Client: The target is a death-on-curing (Doc) family toxin of a type II toxin-antitoxin system, from Roseobacteraceae. The binder is a nanobody, and both chains are numbered sequentially.
Target sequence, possibly one domain of the protein: MPYSLPEDFTEVYFLGEEDVVSIHDNFALKTGGRPGMLKKDDLLSAIGRPEQAALYDENADLILIAAYYWHGISTSHGFVDGNKRTGLLAGIVFLGLNDVGFNMPENEPGEMVNGWMERGEFTLERLDAYLREHCFVMDQEQA
Starting nanobody: QVQLQESGGGLVQPGGSLRLSCAASGTDSVPLLMGWYRQAPGKERELVASILISGTAKYAESVEGRFTISRDNVKNTLYLQMNSLKPEDTAMYYCRDFPFHSWGQGTQVTVSS

Co-folded model of the target and the binder:
Amino acid sequence: MPYSLPEDFTEVYFLGEEDVVSIHDNFALKTGGRPGMLKKDDLLSAIGRPEQAALYDENADLILIAAYYWHGISTSHGFVDGNKRTGLLAGIVFLGLNDVGFNMPENEPGEMVNGWMERGEFTLERLDAYLREHCFVMDQEQA
Amino acid sequence: QVQLQESGGGLVQPGGSLRLSCAASGTDSVPLLMGWYRQAPGKERELVASILISGTAKYAESVEGRFTISRDNVKNTLYLQMNSLKPEDTAMYYCRDFPFHSWGQGTQVTVSS
């Protein structure tokens, strides 16, 4: 199982508030949007859920945890703008910290995400499936 | 595309120190996650340390306490301070920019008496 969690979770690197804020401030607003935080407590709750999932969700692996970051941050309204992009990037960065690579499409999935939200399909299951389609184990060489 | 150039390798005695640098160019964006990997002859490439744009760092157990990763986001440069070097640290050291999977050319570190 290439994405399995270790039995002792001390080997998993989780993101904190400063990590997510840095992703937001340096990347999520590149296409425009207002800076700043709106609902800090909601953001902190969203950042905490992936670690809780690792402890209590029997189906959790590294991909599902990344989906928790993506979903939770995207729906948290923690930032004034850029919540969806920050969520995606947080998931991808979490994966990279834990030696899972992600093949970034030339076009980010922004329209796809908007479509999912309009149809009520922005779910952990959908995000998990998307990430699994694009991920690979990083100890494989890529040229 | 991002281009990565490592420097700072060399020959050093056990117990010595080296500081590796990796300059990133060819992009307007500051990399989200950067890391140092190493590969010794006959072995697979392994993670040495990685660092987020925030400064949060992760270390392989074999180097923890001896190596320090850092980054300068203004210069787009990644560093690895290596102290208390051992013969087992001998390897080609590579810089990496995630998620784009760019690798540098590598810089050789040799620890030998």
What does the nanobody face on this target?

Consultant: In type II systems, a protein antitoxin neutralizes a protein toxin. The modelled site on this toxin is mostly helical. Target residues L89, I92, V93 and L97 form a nonpolar stretch, with G96 among them. Beside it lie acidic E18 and D19, then S22 and N26. F102 and F136 come from strands, and Y13, D99 and M138 from loops.

In the starting model, the nanobody's L32 and L33 (CDR1) and L52 (CDR2) meet the nonpolar stretch. Its I53, S54, T56 and K58 (CDR2) cover S22, N26, the acidic pair, Y13, L97 and D99. Its F98 and H101 (CDR3) reach I92, G96, F102, F136 and M138.

Client: How firm is all this?

Consultant: It is all computed: nobody has made or tested any of these nanobodies, so structures and binding effects alike are predictions.

Client: Trial 1 is L52M, in CDR2. How does it compare with the starting design?

Consultant: L52M is predicted to diminish binding, so L52 stays. L52 touches the target's D19 and V93; M52 keeps both and adds L15 and L97. Elsewhere, the nanobody's H101 loses its hydrogen bond to the backbone of F102. The longer side chain gains neighbors without a predicted benefit, perhaps because it fits less neatly.

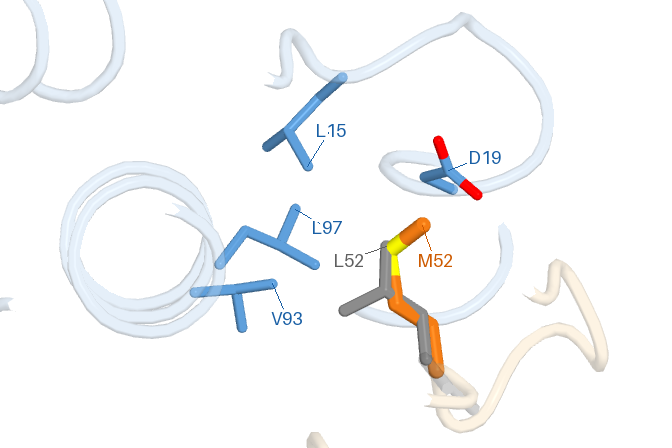
L52M, with the old side chain in gray, the new one in orange and target residues L15, D19, V93 and L97 in blue. These views use one predicted model apiece and draw its polar contacts as dashes; the text counts only contacts that most of the models share.

Client: Trial 2 is L52V, at the same position. What happens?

Consultant: This one is predicted to boost binding, and V52 enters the running best. V52 touches the target's V93 and L97 and gives up D19. The nanobody's framework E44 also no longer sits close to the like-charged D139. A plausible reading is that a compact nonpolar side chain suits this spot better than a longer one.

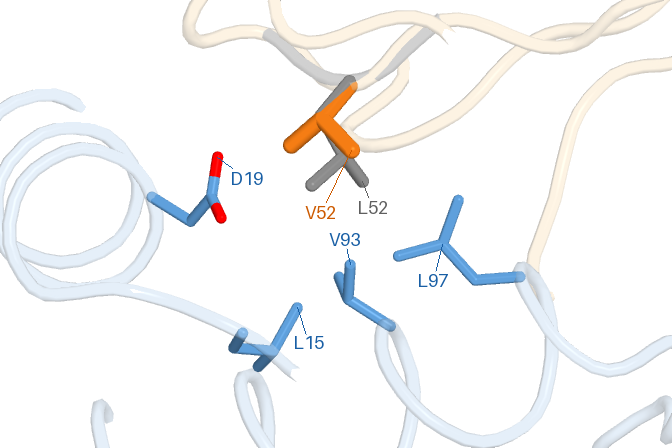
L52V, shown with target residues L15, D19, V93 and L97.

Client: Trial 3 joins L33I/F100I, in CDR1 and CDR3. And the outcome?

Consultant: Predicted binding drops sharply, and the running best is unchanged. L33 rests on the target's G96 and L97; I33 shifts to V93 and G96. F100 only grazes M104, and I100 has no steady contact. The nanobody's L32 and I53 both gain F27, yet the pair still loses. Giving up L97 may contribute, but the trial can't separate the two substitutions.

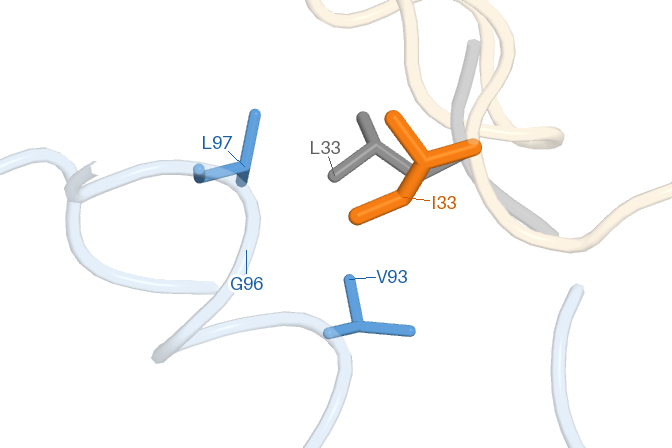
L33I, shown with target residues V93, G96 and L97.

Client: Trial 4 is K58Y, in CDR2. Does tyrosine serve here?

Consultant: K58Y is predicted to diminish binding, so K58 remains. K58 lies against the target's Y13 and L97 and hydrogen-bonds to the backbone of L97. Y58 keeps the packing but switches its hydrogen bonds to D19 and the backbone of F14. One likely cost is the positive charge, which suits a site with acidic residues nearby; in the starting model, K58 forms a salt bridge with D99.

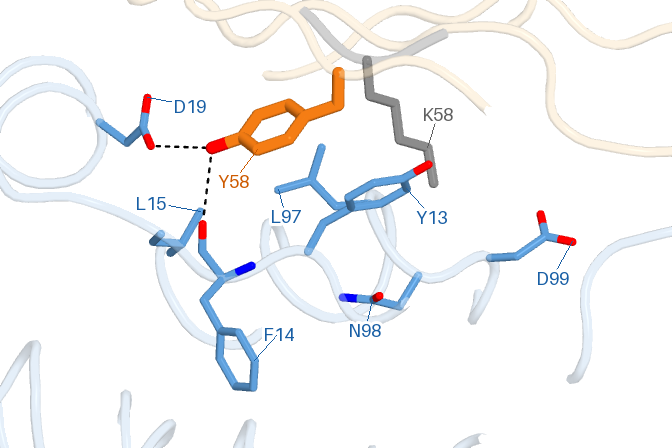
K58Y, shown with target residues Y13, F14, L15, D19, L97, N98 and D99.

Client: Trial 5 is S54R, also in CDR2. What does arginine do beside E18 and D19?

Consultant: It is predicted to diminish binding greatly, and S54 stays. S54 hydrogen-bonds to the target's D19, while R54 can't be placed with confidence. Opposite charge looks attractive on paper, but the side chain is probably too large for a place held by a small serine.

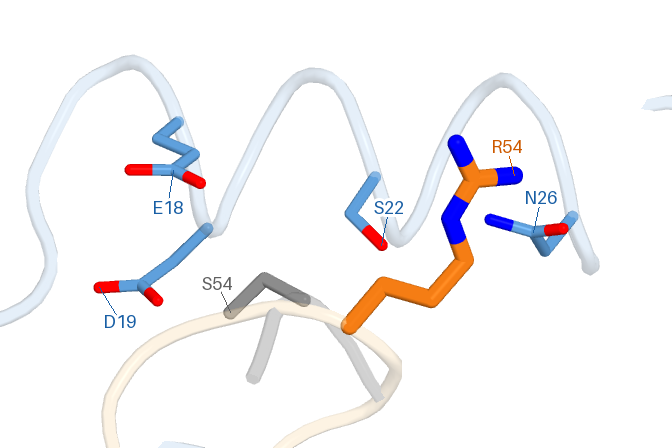
S54R, shown with target residues E18, D19, S22 and N26.

Client: Trial 6 is F98Y, in CDR3. What does the added hydroxyl change?

Consultant: F98Y is predicted to boost binding and joins the running best. F98 packs against the target's G96 and M138. Y98 keeps those, adds I92 and G101, and is modelled hydrogen-bonding to the backbone at I92, G96, V100 and F102. The likely gain is a polar group that can use exposed backbone while the aromatic ring stays.

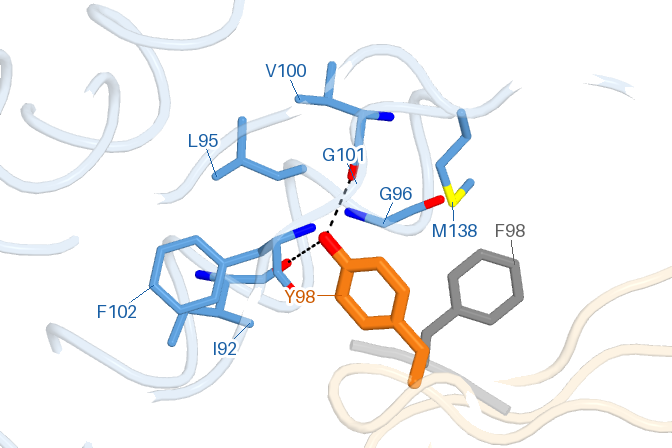
F98Y, shown with target residues I92, L95, G96, V100, G101, F102 and M138.

Client: Trial 7 is I53L, in CDR2. Is so small a substitution felt?

Consultant: Strongly: predicted binding falls by a large margin, and I53 is kept. I53 touches the target's S22, I23, N26 and F27; L53 loses only I23. The nanobody's R96 gains a salt bridge with E141, while its P99 loses F102. The two side chains match in size and polarity, so shape may matter, but these contacts don't explain so large a drop.

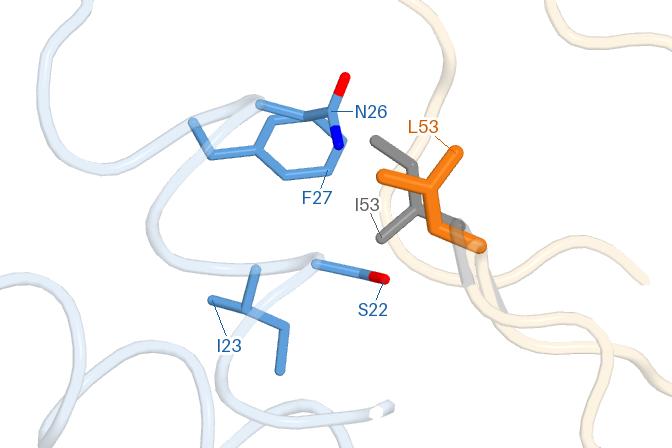
I53L, shown with target residues S22, I23, N26 and F27.

Client: Trial 8 joins A57N/Y98W, in CDR2 and CDR3. How do they fare?

Consultant: Together they are predicted to diminish binding, and neither is carried forward. A57 and N57 both barely reach the target's Y13. Y98 hydrogen-bonds to the backbone at four residues; W98 keeps only the bond at I92, though it packs on V100 and F102 as well as G96, G101 and M138. The lost hydrogen bonds are a plausible cause, but the substitutions were not tried apart.

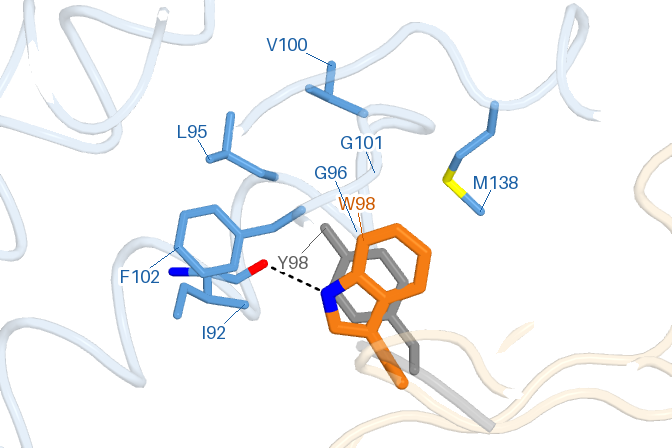
Y98W, shown with target residues I92, L95, G96, V100, G101, F102 and M138.

Client: Trial 9 is H101N, in CDR3. Can asparagine replace histidine?

Consultant: Not without a predicted loss of binding, so H101 stays. Both side chains hydrogen-bond to the backbone of the target's F102. H101 also packs on F102 and F136, and N101 does not. The missing aromatic ring is the likely reason, since both neighbors are aromatic.

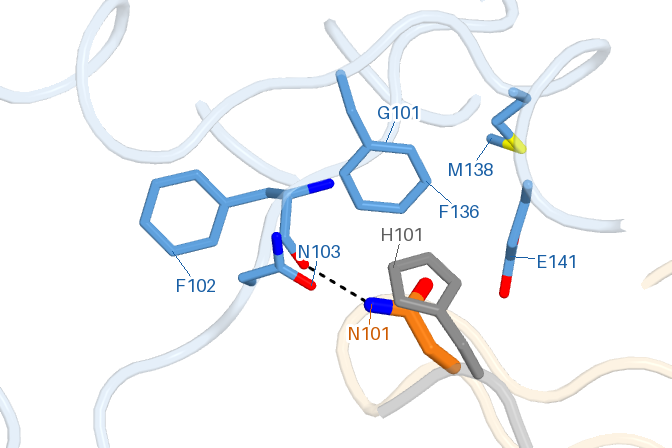
H101N, shown with target residues G101, F102, N103, F136, M138 and E141.

Client: Trial 10 joins S29A/P99L, in CDR1 and CDR3. What is the verdict?

Consultant: The pair is predicted to boost binding, and both substitutions enter the running best. Residue 29 barely meets the target's K30 before or after. P99 touches I92, F102 and M104, whereas L99 keeps only I92. Nearby, the nanobody's S54 gains E18, and L32 trades F27 for N26. The contacts don't explain the improvement, nor show which substitution earns it.

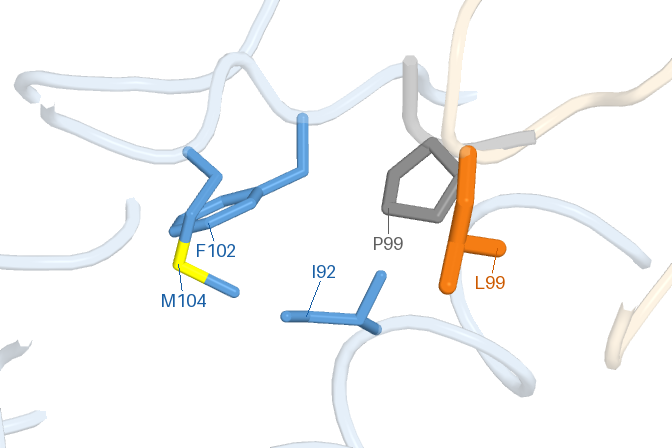
P99L, shown with target residues I92, F102 and M104.

Client: Trial 11 joins L32I/I53L, in CDR1 and CDR2. Where does that lead?

Consultant: To a large predicted loss, so both original residues stay. I32 keeps the target's L89 and V93 but exchanges I23 and N26 for F27. L53 holds N26 and loses S22 and I23. I53L alone is also predicted to be costly in trial 7, so it probably contributes here; the share due to L32I is unknown.

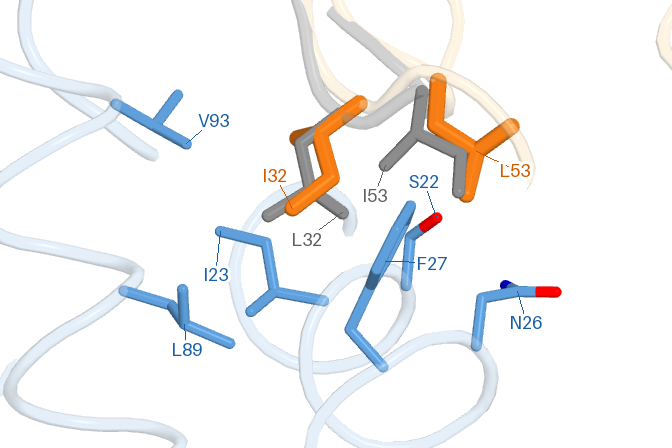
L32I/I53L, shown with target residues S22, I23, N26, F27, L89 and V93.

Client: Trial 12 is M34L, in CDR1. Does it matter?

Consultant: Hardly: predicted binding is about the same, and M34 is retained. Neither side chain has a steady contact with the target, which fits the flat result.

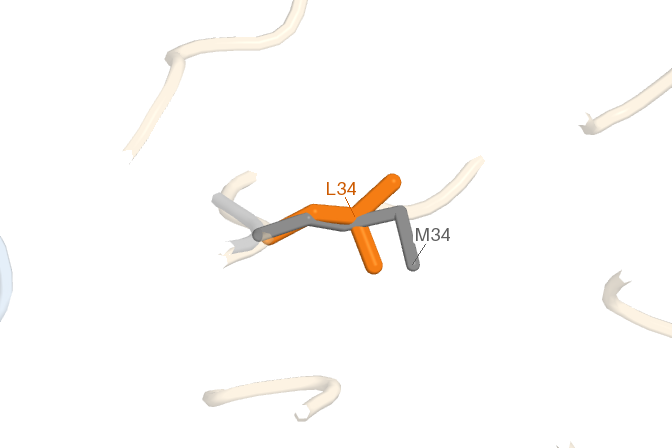
M34L, with no target residue close enough to be drawn.

Client: Trial 13 joins D28E/I53R, in CDR1 and CDR2. What follows?

Consultant: The pair is predicted to diminish binding greatly and is not carried forward. D28 makes a hydrogen bond from its backbone to the target's K30, and I53 packs on S22, I23 and N26. Neither E28 nor R53 settles into a reliable position. A large charged side chain probably suits I53's partly nonpolar surroundings poorly, though the effect of D28E is not isolated.

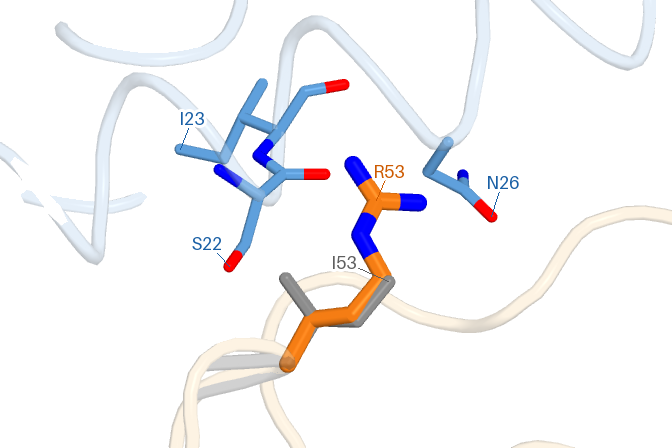
I53R, laid onto the earlier design's pose, with target residues S22, I23 and N26.

Client: Trial 14 is S54I, in CDR2. Can a nonpolar residue work there?

Consultant: The prediction is a large loss of binding, and S54 stays. S54 packs on the target's E18 and D19 and hydrogen-bonds to D19. I54 only brushes E18, S22 and N26. The nanobody's K58 also loses its contact with L97 and its salt bridge with D99. Isoleucine can't hydrogen-bond through its side chain, a probable handicap beside acidic residues.

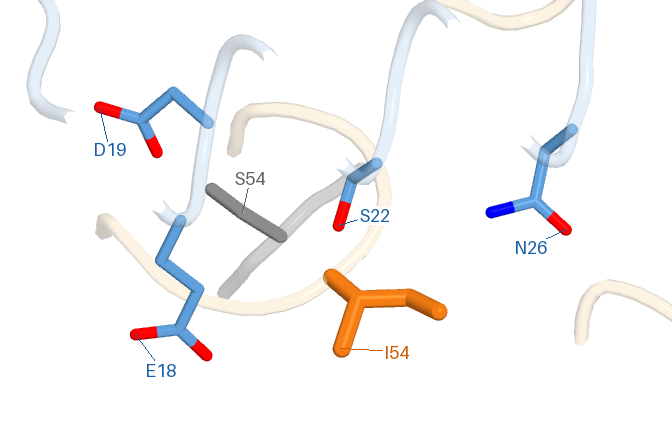
S54I, shown with target residues E18, D19, S22 and N26.

Client: Trial 15 is T56S, in CDR2. Is the methyl group needed?

Consultant: Apparently not: predicted binding stays about level, and T56 is kept. Both side chains hydrogen-bond to the target's D19, so the shared hydroxyl is probably what counts.

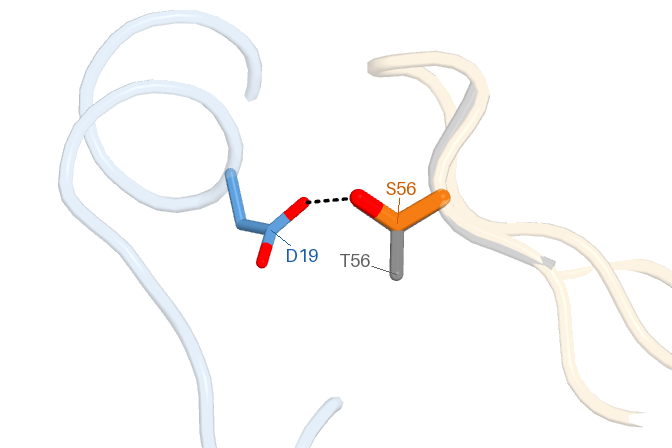
T56S, shown with target residue D19.

Client: Trial 16 joins L32M/I53F, in CDR1 and CDR2. How does it rank?

Consultant: Below the running best: the pair is predicted to diminish binding. M32 keeps the target's L89 and V93 but swaps I23 and N26 for F27. F53 holds N26, gains F27 and loses S22 and I23. The nanobody's Y98 gains backbone hydrogen bonds at G96 and V100, but its S54 no longer packs on E18 and D19. That lost packing may matter; the blame can't be divided.

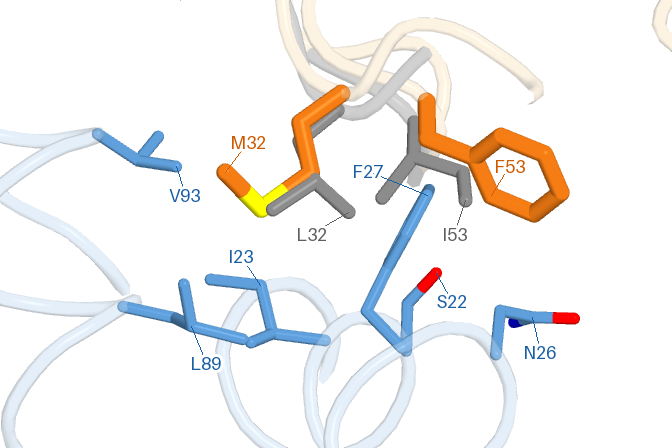
L32M/I53F, shown with target residues S22, I23, N26, F27, L89 and V93.

Client: The trials end there. Which design is the overall best?

Consultant: It is the one from trial 10, carrying S29A, L52V, F98Y and P99L. Its binding is predicted to be far stronger than the starting design's.
Final nanobody: QVQLQESGGGLVQPGGSLRLSCAASGTDAVPLLMGWYRQAPGKERELVASIVISGTAKYAESVEGRFTISRDNVKNTLYLQMNSLKPEDTAMYYCRDYLFHSWGQGTQVTVSS

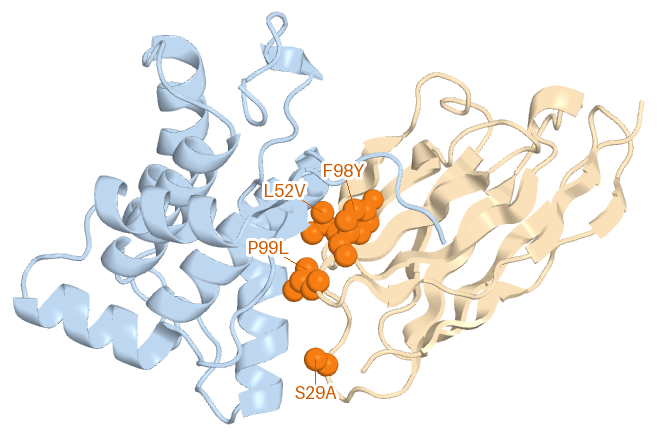
The whole final complex, with the target in pale blue, the nanobody in pale orange and the side chains that differ from the start as orange spheres.

Client: What does this target want from a binder?

Consultant: The predictions favor a nonpolar core flanked by small polar groups and one positive charge. At the nanobody's position 52, compact valine is preferred over leucine or methionine against the target's V93 and L97. Position 53 favors isoleucine beside S22, I23 and N26: leucine alone is costly, and arginine or phenylalanine fares badly in pairs.

Near the target's acidic E18 and D19, position 54 favors small, polar serine; avoid bulky arginine or nonpolar isoleucine. Position 56 needs a hydroxyl, from threonine or serine. Position 58 favors lysine, near D99 and L97, over tyrosine.

In CDR3, position 98 favors tyrosine, which pairs an aromatic ring with hydrogen bonding to the target's backbone; tryptophan looks weaker, though it was tried only with A57N. Position 101 favors histidine, which both hydrogen-bonds to F102 and packs near F136.

Other advice is less certain. Leucines at 32 and 33 are sensible to keep, but their replacements were tried only in pairs. Alanine at 29 and leucine at 99 are favored together, with no way to say which helps. Position 34 seems free to vary between methionine and leucine.